The site on MazF, an mRNA interferase from Sphingomonadales, poses a problem of fit among mostly nonpolar groups. A leucine-rich helix, an exposed tryptophan and several loops offer hydrophobic surface, interspersed with backbone groups and a few charges. The binder, a 116-residue nanobody, has to cover that surface while accommodating the polar atoms.

Target sequence: MPFPFVERPRLRPRPVLLVTDALPGTDDVAWALMITTAENAGWPDDVSLIERHREFGLPVPCVIRTAKIATVQVSDVPHIGRLSDDLLDAVRVKLQRLLSL

Starting nanobody: EVQLVESGGGQVETGGSLRLSCQASGSVSTILITAWFRQRPGKEREFVATINYIDGSLTYGSSVKGRFTISRDNAKSTVYLQMNSLKPEDTAVYYCYAHSLYGHSWGQGTQVTVSS

The predicted pose of the binder on its target:
């Protein structure tokens, strides 16, 4: 396994689902759910985009990992698209379940 | 609807410590994250710290990392900001912020003044 040459840590471009809008006057801080490829799927509360990923501007089959919320700066995250209401509702149901654990 | 009330602000000398509290009420079971922001004189609000309620993970702004600690007491619906090694540049109004499944809320803020 090669040692990476990294001068400064930078996030590779990867899609996230924003949970919040960027807060006005806050250096563009927001919170987002991580998205990962279908090959990494299998967590109990993943929401699948495997058949619908292109509908949302995502180039490969992927899942929303509802168990992973990250703090992001919106200027570092390219805007991709917006989930349909049915998928947003599915995400919300999973988050509510995770909060009750 | 979540309501947030900050407390614990005050005046302290350089090198001192303070602990801020943010007590949440209302629909507290729906909170996904709680965060602290601060607004220094003449500046915009800046991110200080956050706690994620799904997995408990913490993130800090670079100017406070190593000096400030965010923590949570779920039984009291309260989030704390322990501020150590305080500097004059930490003088600000500190705001609590919560984002829930359905919306967000800000507290009214608490003043922290660090004297030379």
């Amino acid at each position: 396994m090669p040692f990476p040459f990294v001068e400064r840590p930078r996030l590779r471009p990867r899609p996230v689902l924003l949970v919040t809008d960027a807060l006005p006057g806050t250096d563009d801080v927001a919170w987002a759910l991580m998205i990962t490829t279908a090959e990494n799927a299998g967590w109990p509360d993943d929401v699948s985009l495997i058949e619908r990923h292109r509908e949302f501007g995502l180039p490969v089959p992927c899942v929303i990992r509802t168990a992973k919320i990250a703090t992001v700066q919106v200027s570092d995250v390219p805007h991709i698209g917006r989930l349909s209401d049915d998928l947003l509702d599915a995400v919300r149901v999973k988050l509510q379940r995770l909060l009750s654990l | 609807e979540v309501q947030l009330v900050e407390s614990g602000g005050g005046q302290v000398e350089t090198g001192g410590s303070l602990r801020l509290s943010c007590q949440a009420s209302g629909s507290v079971s729906t909170i996904l994250i709680t965060a602290w922001f601060r607004q220094r004189p003449g500046k915009e609000r800046e991110f200080v710290a956050t706690i994620n309620y799904i997995d408990g993970s913490l993130t800090y702004g670079s100017s406070v990392k190593g000096r400030f600690t965010i923590s949570r007491d779920n039984a009291k619906s309260t989030v704390y900001l322990q501020m150590n090694s305080l500097k004059p540049e930490d003088t600000a109004v500190y705001y609590c912020y919560a984002h829930s499944l359905y919306g967000h809320s800000w507290g009214q803020g608490t003043q922290v003044t660090v004297s030379s």

Nothing here rests on a binding measurement: every structure and every effect is a prediction. Numbering is sequential along each chain, not an antibody scheme. Each mutant is made from, and compared with, the best design so far, called the incumbent.

## Mutant 1: I33P + H99L

The binder's Ile33, in CDR1, rests on target Trp31. Its His99, in CDR3, touches target Thr20 and hydrogen-bonds to the backbone of Val19. As I read the prediction, I33P + H99L is a large loss for binding. No reliable pose emerges. Proline may distort the backbone beside the tryptophan, though the two effects cannot be separated.

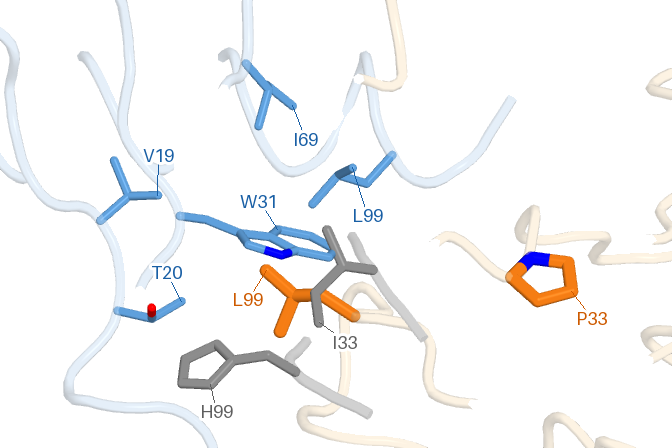
I33P + H99L near target Val19, Thr20 and Trp31, with old side chains gray, new ones orange and target residues blue. These views use one predicted model apiece and draw its polar contacts as dashes; the description keeps to bonds found in a majority of the models.

## Mutant 2: I33L + Y102F

Binder Ile33 contacts target Trp31, while Tyr102 in CDR3 only grazes target Arg92 and Gln96. The binder bearing I33L + Y102F is predicted to underperform the incumbent badly. Its placement is too uncertain to explain why two such conservative replacements cost so much.

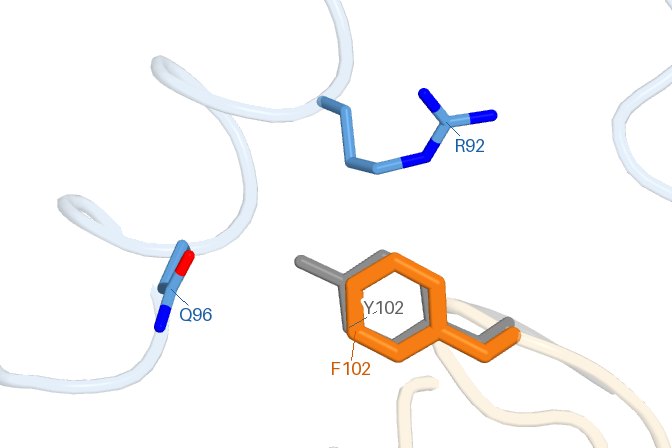
Y102F, overlaid on the incumbent's pose, beside target Arg92 and Gln96.

## Mutant 3: I54L + H99L

Binder Ile54, in CDR2, sits against target Ala67, Ile69, Leu98 and Leu99, and binder His99 bonds to the target's Val19 backbone. I'd call I54L + H99L a predicted winner, and it becomes the incumbent.

The new Leu54 touches target Ala67 and Leu99, while the binder's own Leu99 lies against target Val19 and Thr20. Nonpolar packing may make up for the lost hydrogen bond, although either replacement could be responsible. H99L's presence here points suspicion at the proline in the first mutant.

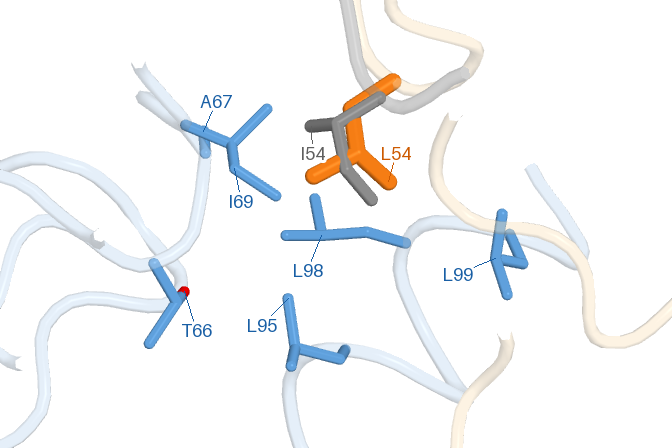
I54L among target Ala67, Ile69, Leu98 and Leu99.

## Mutant 4: L32Y + L101Y

Binder Leu32 (CDR1) and Leu101 (CDR3) both meet Leu95 and Leu99 of the target helix, and Leu101 also reaches Gln96. The complex with L32Y + L101Y is likely far looser than the incumbent's. Tyr32 keeps both contacts, but Tyr101 merely brushes target Gln96. A broad, rigid ring seems a poor substitute for leucine at 101.

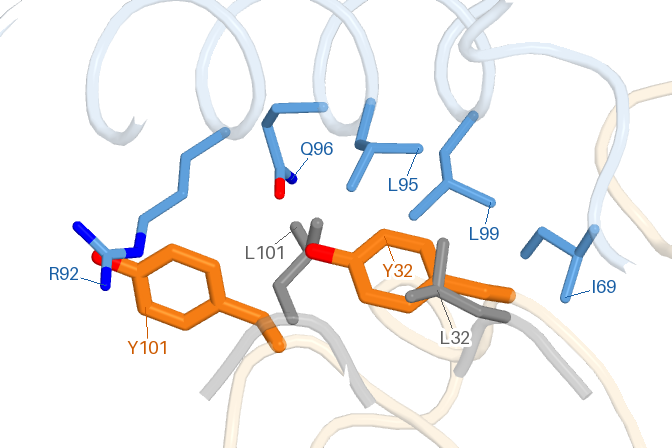
L32Y + L101Y facing target Leu95, Gln96 and Leu99.

## Mutant 5: Y97F + L99D

In CDR3, Tyr97 leans on target Leu23 and Trp31, and binder Leu99 on target Val19 and Thr20. Predicted affinity for Y97F + L99D is sharply down, with no dependable pose. The cost of burying aspartate's charge against a largely nonpolar patch is a plausible cause, though the missing tyrosine hydroxyl may also matter.

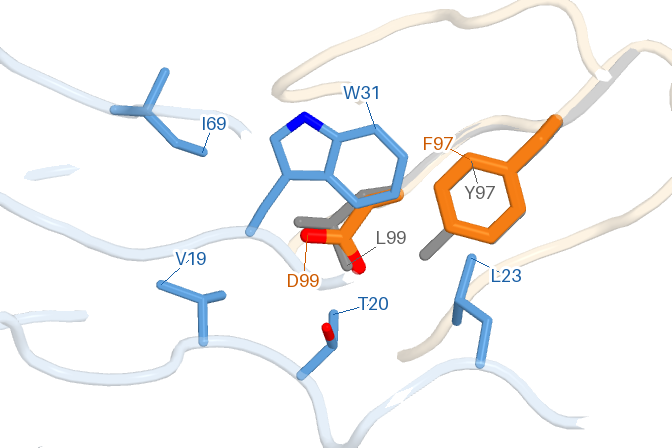
Y97F + L99D, overlaid on the incumbent's pose, near target Val19, Thr20, Leu23 and Trp31.

## Mutant 6: L54Y + H104L

Binder Leu54 contacts target Ala67 and Leu99, and His104 in CDR3 skims target Thr20 and Leu23. Computed affinity after L54Y + H104L stands far below the incumbent's. Tyr54 trades target Leu99 for Leu98, and Leu104 reaches target Leu23 and Trp31. Meanwhile, framework residues Phe37 and Glu44 lose contacts, so the added bulk may shift the binder's seating.

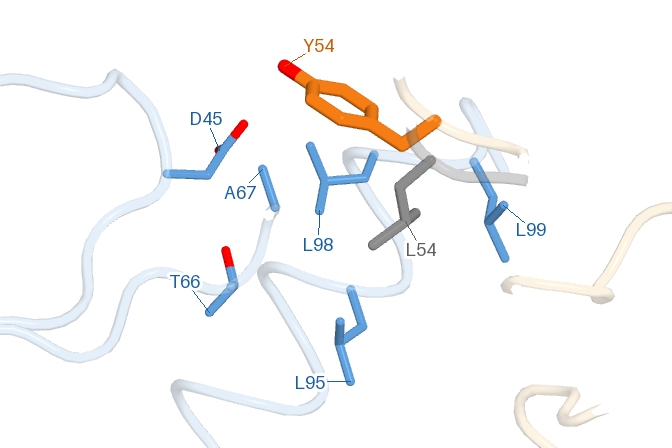
L54Y near target Ala67, Leu98 and Leu99.

## Mutant 7: N52G + H104Y

Asn52 in CDR2 touches target Ile69 and hydrogen-bonds to its backbone, while binder His104 sits lightly by target Thr20 and Leu23. To my eye, N52G + H104Y is a non-event for predicted binding, and the incumbent stays. Neither new residue holds a lasting contact. The asparagine's bond may be dispensable, or offset by a new one from binder Thr50 to target Thr71.

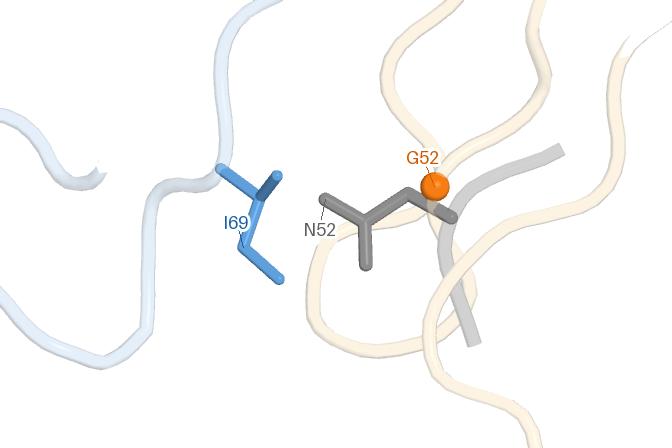
N52G beside target Ile69.

## Mutant 8: I33D + L101F

Binder Ile33 now touches target Trp31 and Ile69, and binder Leu101 covers target Leu95, Gln96 and Leu99. The I33D + L101F binder is expected to perform far worse than the incumbent. It has no trustworthy pose. Both a charge between hydrophobic side chains and another ring against the helix are credible liabilities.

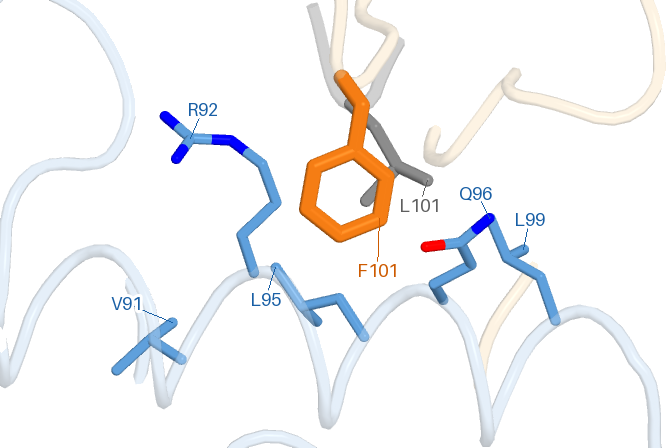
L101F, overlaid on the incumbent's pose, against target Leu95, Gln96 and Leu99.

## Mutant 9: T50L + L101H

Thr50 in CDR2 makes only glancing contact with target Trp31 and Thr71, while binder Leu101 sits on the helix. I'd call T50L + L101H a heavy loser in the prediction. Again the pose is unresolved. Tyrosine, phenylalanine and histidine at 101 all accompany large losses, suggesting that leucine's shape matters, although each comes with a second replacement.

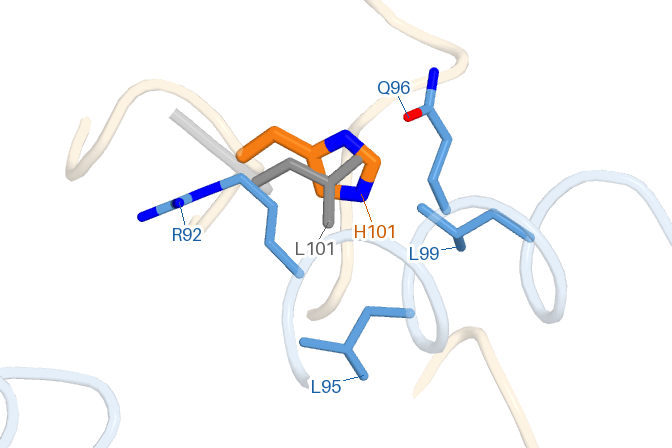
L101H, overlaid on the incumbent's pose, near target Arg92, Leu95, Gln96 and Leu99.

## Mutant 10: V28I + L58I

Neither Val28 in CDR1 nor Leu58 in CDR2 has a persistent contact with the target. The complex with V28I + L58I is predicted to be tighter, and this mutant becomes the incumbent.

Both isoleucines also stay off the target. Binder Leu32 picks up target Ile69, and binder Glu44 bonds to the backbone of target Asp27, despite their like charges, while other contacts disappear. The contacts do not explain the gain, which could reflect subtly reshaped loops.

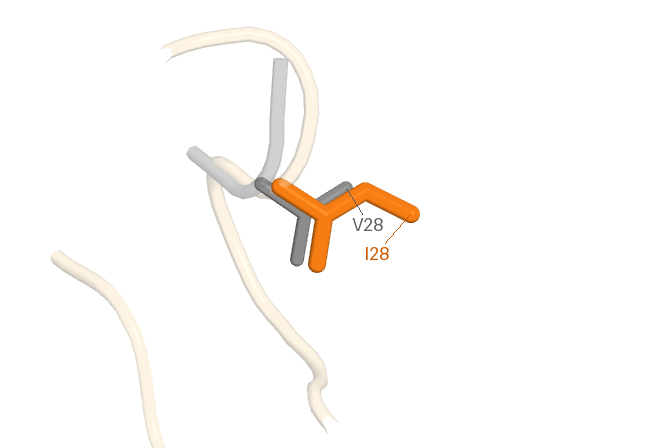
V28I, with no target residue close enough to draw.

## Mutant 11: I33L + T34I

Binder Ile33 lies against target Trp31 and Ile69, and its CDR1 neighbor Thr34 makes no regular contact. Predicted affinity for I33L + T34I is flat, so neither is kept. Leu33 retains both partners and Ile34 gains none. Leucine can evidently be accommodated in this setting, so the second mutant's loss may owe more to Y102F or to its different background.

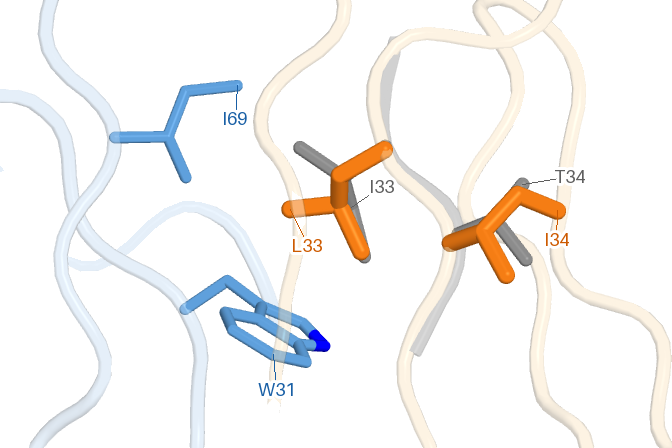
I33L + T34I near target Trp31 and Ile69.

## Mutant 12: I33V + Y97V

Binder Ile33 contacts target Trp31 and Ile69. Binder Tyr97 touches target Leu23 and Trp31, and now hydrogen-bonds to the latter. Modelled affinity after I33V + Y97V stands above the incumbent's, and both replacements carry forward.

Val33 keeps both partners, while Val97 keeps only the nonpolar contact with Trp31. Framework Phe37 moves from target Trp31 to Leu23, and framework Arg45 gains a bond to the backbone of target Pro24. Smaller side chains around the tryptophan may let the framework settle better, but neither valine can be credited alone.

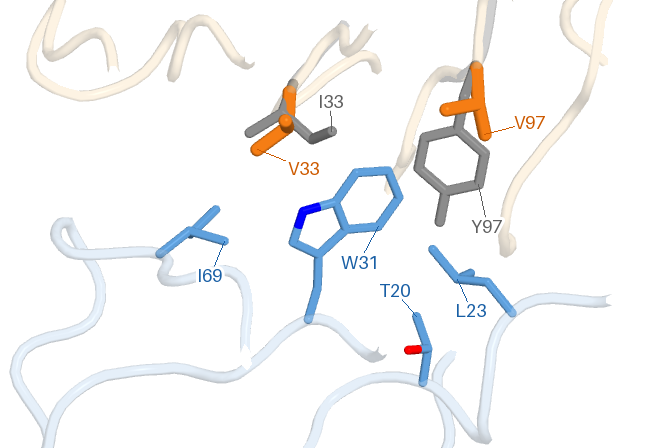
I33V + Y97V near target Leu23, Trp31 and Ile69.

## Mutant 13: L54Y + Y102W

Binder Leu54 now nestles among target Ala67, Ile69, Leu98 and Leu99, while binder Tyr102 just reaches target Arg92. The way I see it, L54Y + Y102W is a large predicted loss. Tyr54 hydrogen-bonds to the target backbone at Thr66, Ala67 and Lys68, but again loses target Leu99. Trp102 touches target Met1, and binder Asn52 loses its bond to target Ala67. The new polar contacts may not repay the disturbed fit.

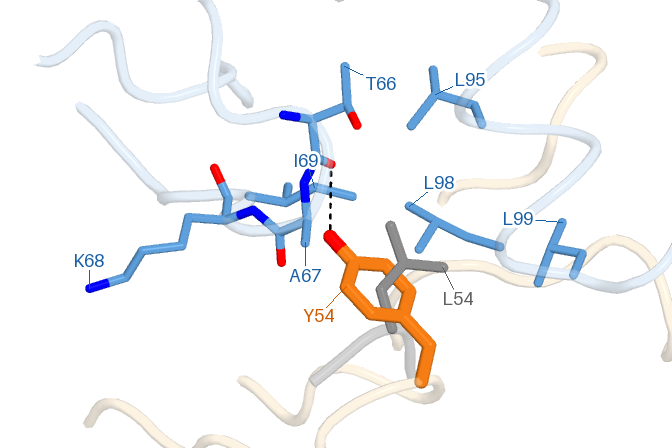
L54Y beside target Thr66, Ala67, Lys68, Ile69 and Leu98.

## Mutant 14: T50N + L54F

Binder Thr50 grazes target Trp31 and Thr71, and binder Leu54 occupies the hollow between target Ala67 and the helix. The binder bearing T50N + L54F is predicted to fall far short of the incumbent. Yet Asn50 hydrogen-bonds to both target neighbors, and Phe54 keeps all of leucine's partners and adds target Leu95. These contacts leave the loss unexplained, though ring strain against the hollow's walls would fit the tyrosine results too.

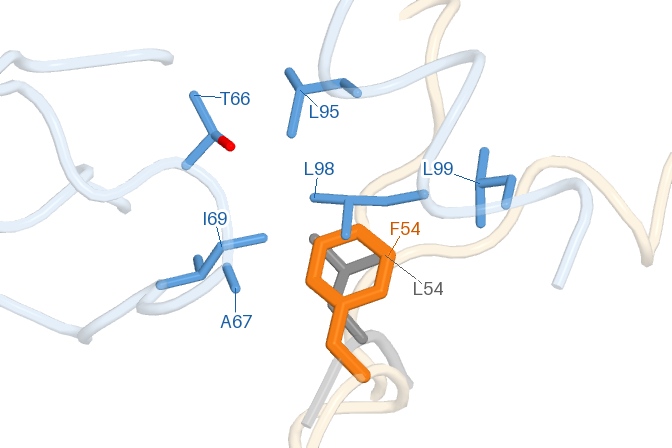
L54F among target Ala67, Ile69, Leu95, Leu98 and Leu99.

## Mutant 15: D55E + S100R

Asp55 in CDR2 forms a salt bridge with target Lys68, while Ser100 in CDR3 has no stable partner. On the prediction, I'd call D55E + S100R a loser by a wide margin. Glu55 touches target Ala67 and Lys68 without forming the bridge, and Arg100 finds no partner. Binder Arg45 also loses its bond to target Pro24. The extra methylene may misplace the carboxylate, although an indirect effect of the arginine remains possible.

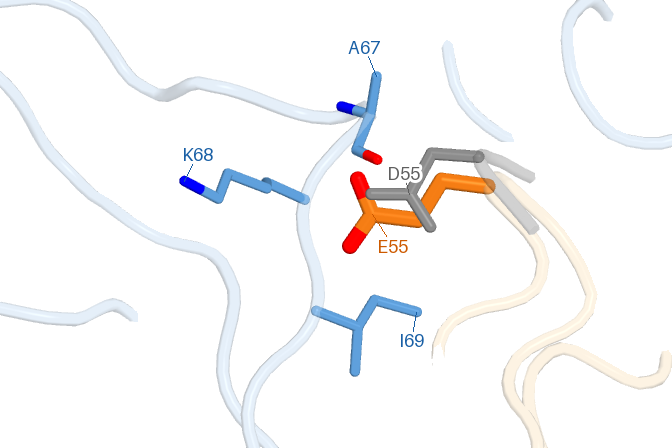
D55E beside target Ala67 and Lys68.

## Mutant 16: T50Y + L99V

Binder Thr50 is at the edge of target Trp31 and Thr71, and binder Leu99 now rests on that tryptophan. The complex with T50Y + L99V is expected to be much looser. Tyr50 presses on both target neighbors and Val99 touches target Thr20 and Trp31, but framework Glu44 and Phe47 lose contacts. Every larger residue tried at 50 accompanies a large loss, so space there may be limited.

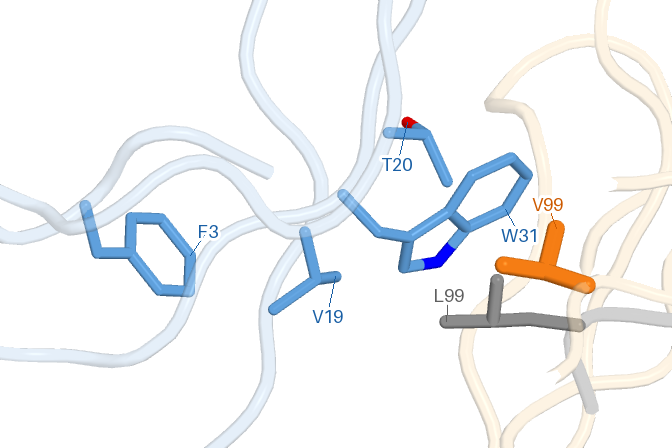
L99V near target Val19, Thr20 and Trp31.

## Mutant 17: V33L + N52Y

Binder Val33 touches target Trp31 and Ile69, and binder Asn52 bonds to the backbone of target Ala67. Predicted affinity for V33L + N52Y is down, though less steeply than in the other losses. Leu33 keeps both contacts. Tyr52 bonds to the target's Thr66 backbone and covers Ala67, Lys68 and Ile69, while binder Leu54 loses Ala67 and Ile69. The ring probably crowds its neighbor.

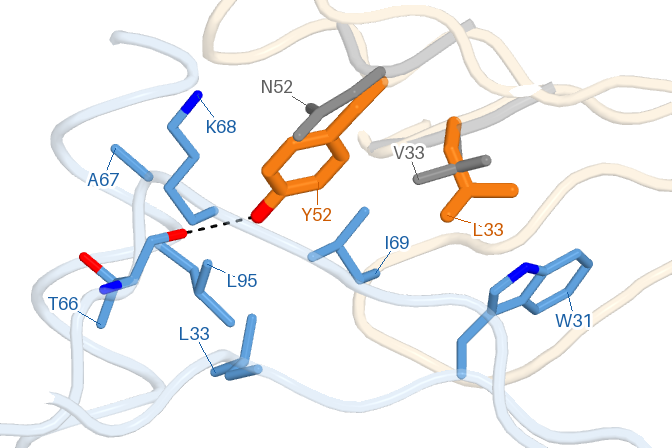
V33L + N52Y near target Trp31, Thr66, Ala67, Lys68 and Ile69.

## The resulting design

The best design is mutant 12, which carries V28I + I33V + I54L + L58I + Y97V + H99L. It is predicted to bind far better than the starting nanobody, with a confidently modelled interface.

Final sequence: EVQLVESGGGQVETGGSLRLSCQASGSISTILVTAWFRQRPGKEREFVATINYLDGSITYGSSVKGRFTISRDNAKSTVYLQMNSLKPEDTAVYYCVALSLYGHSWGQGTQVTVSS

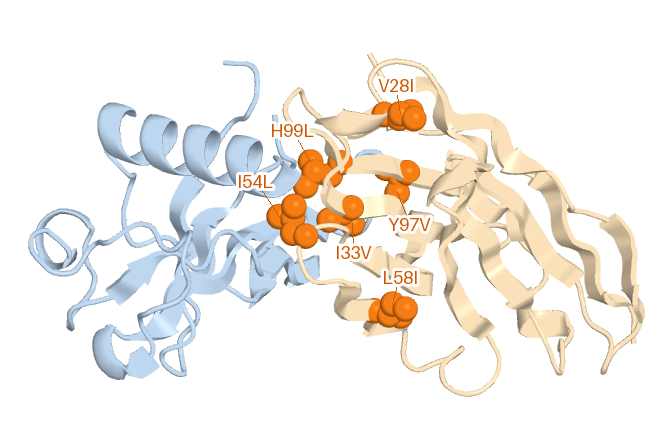
The whole final complex, with the target pale blue, the binder pale orange and side chains that differ from the start as orange spheres.

The predictions favor compact aliphatic side chains on two target patches. Trp31 is met by binder Val33, Ala35, Val97 and Leu99. The helix around target Leu95, Leu98 and Leu99 is met by binder leucines at 32, 54 and 101, with Leu54 also reaching target Ala67 and Ile69.

At the margins, the favored design pairs binder Asp55 with target Lys68. Its framework residues Phe37, Glu44, Arg45 and Trp106 hold the target loop from Leu23 to Asp27, with Arg45 bonding to the backbone.

Because every replacement comes paired, the cautions are inferences. The predictions disfavor rings at binder positions 54 and 101, aspartate at 33 or 99, proline at 33, and larger residues at 50. They favor a close, uncrowded nonpolar fit over added bulk, even when that bulk brings new hydrogen bonds.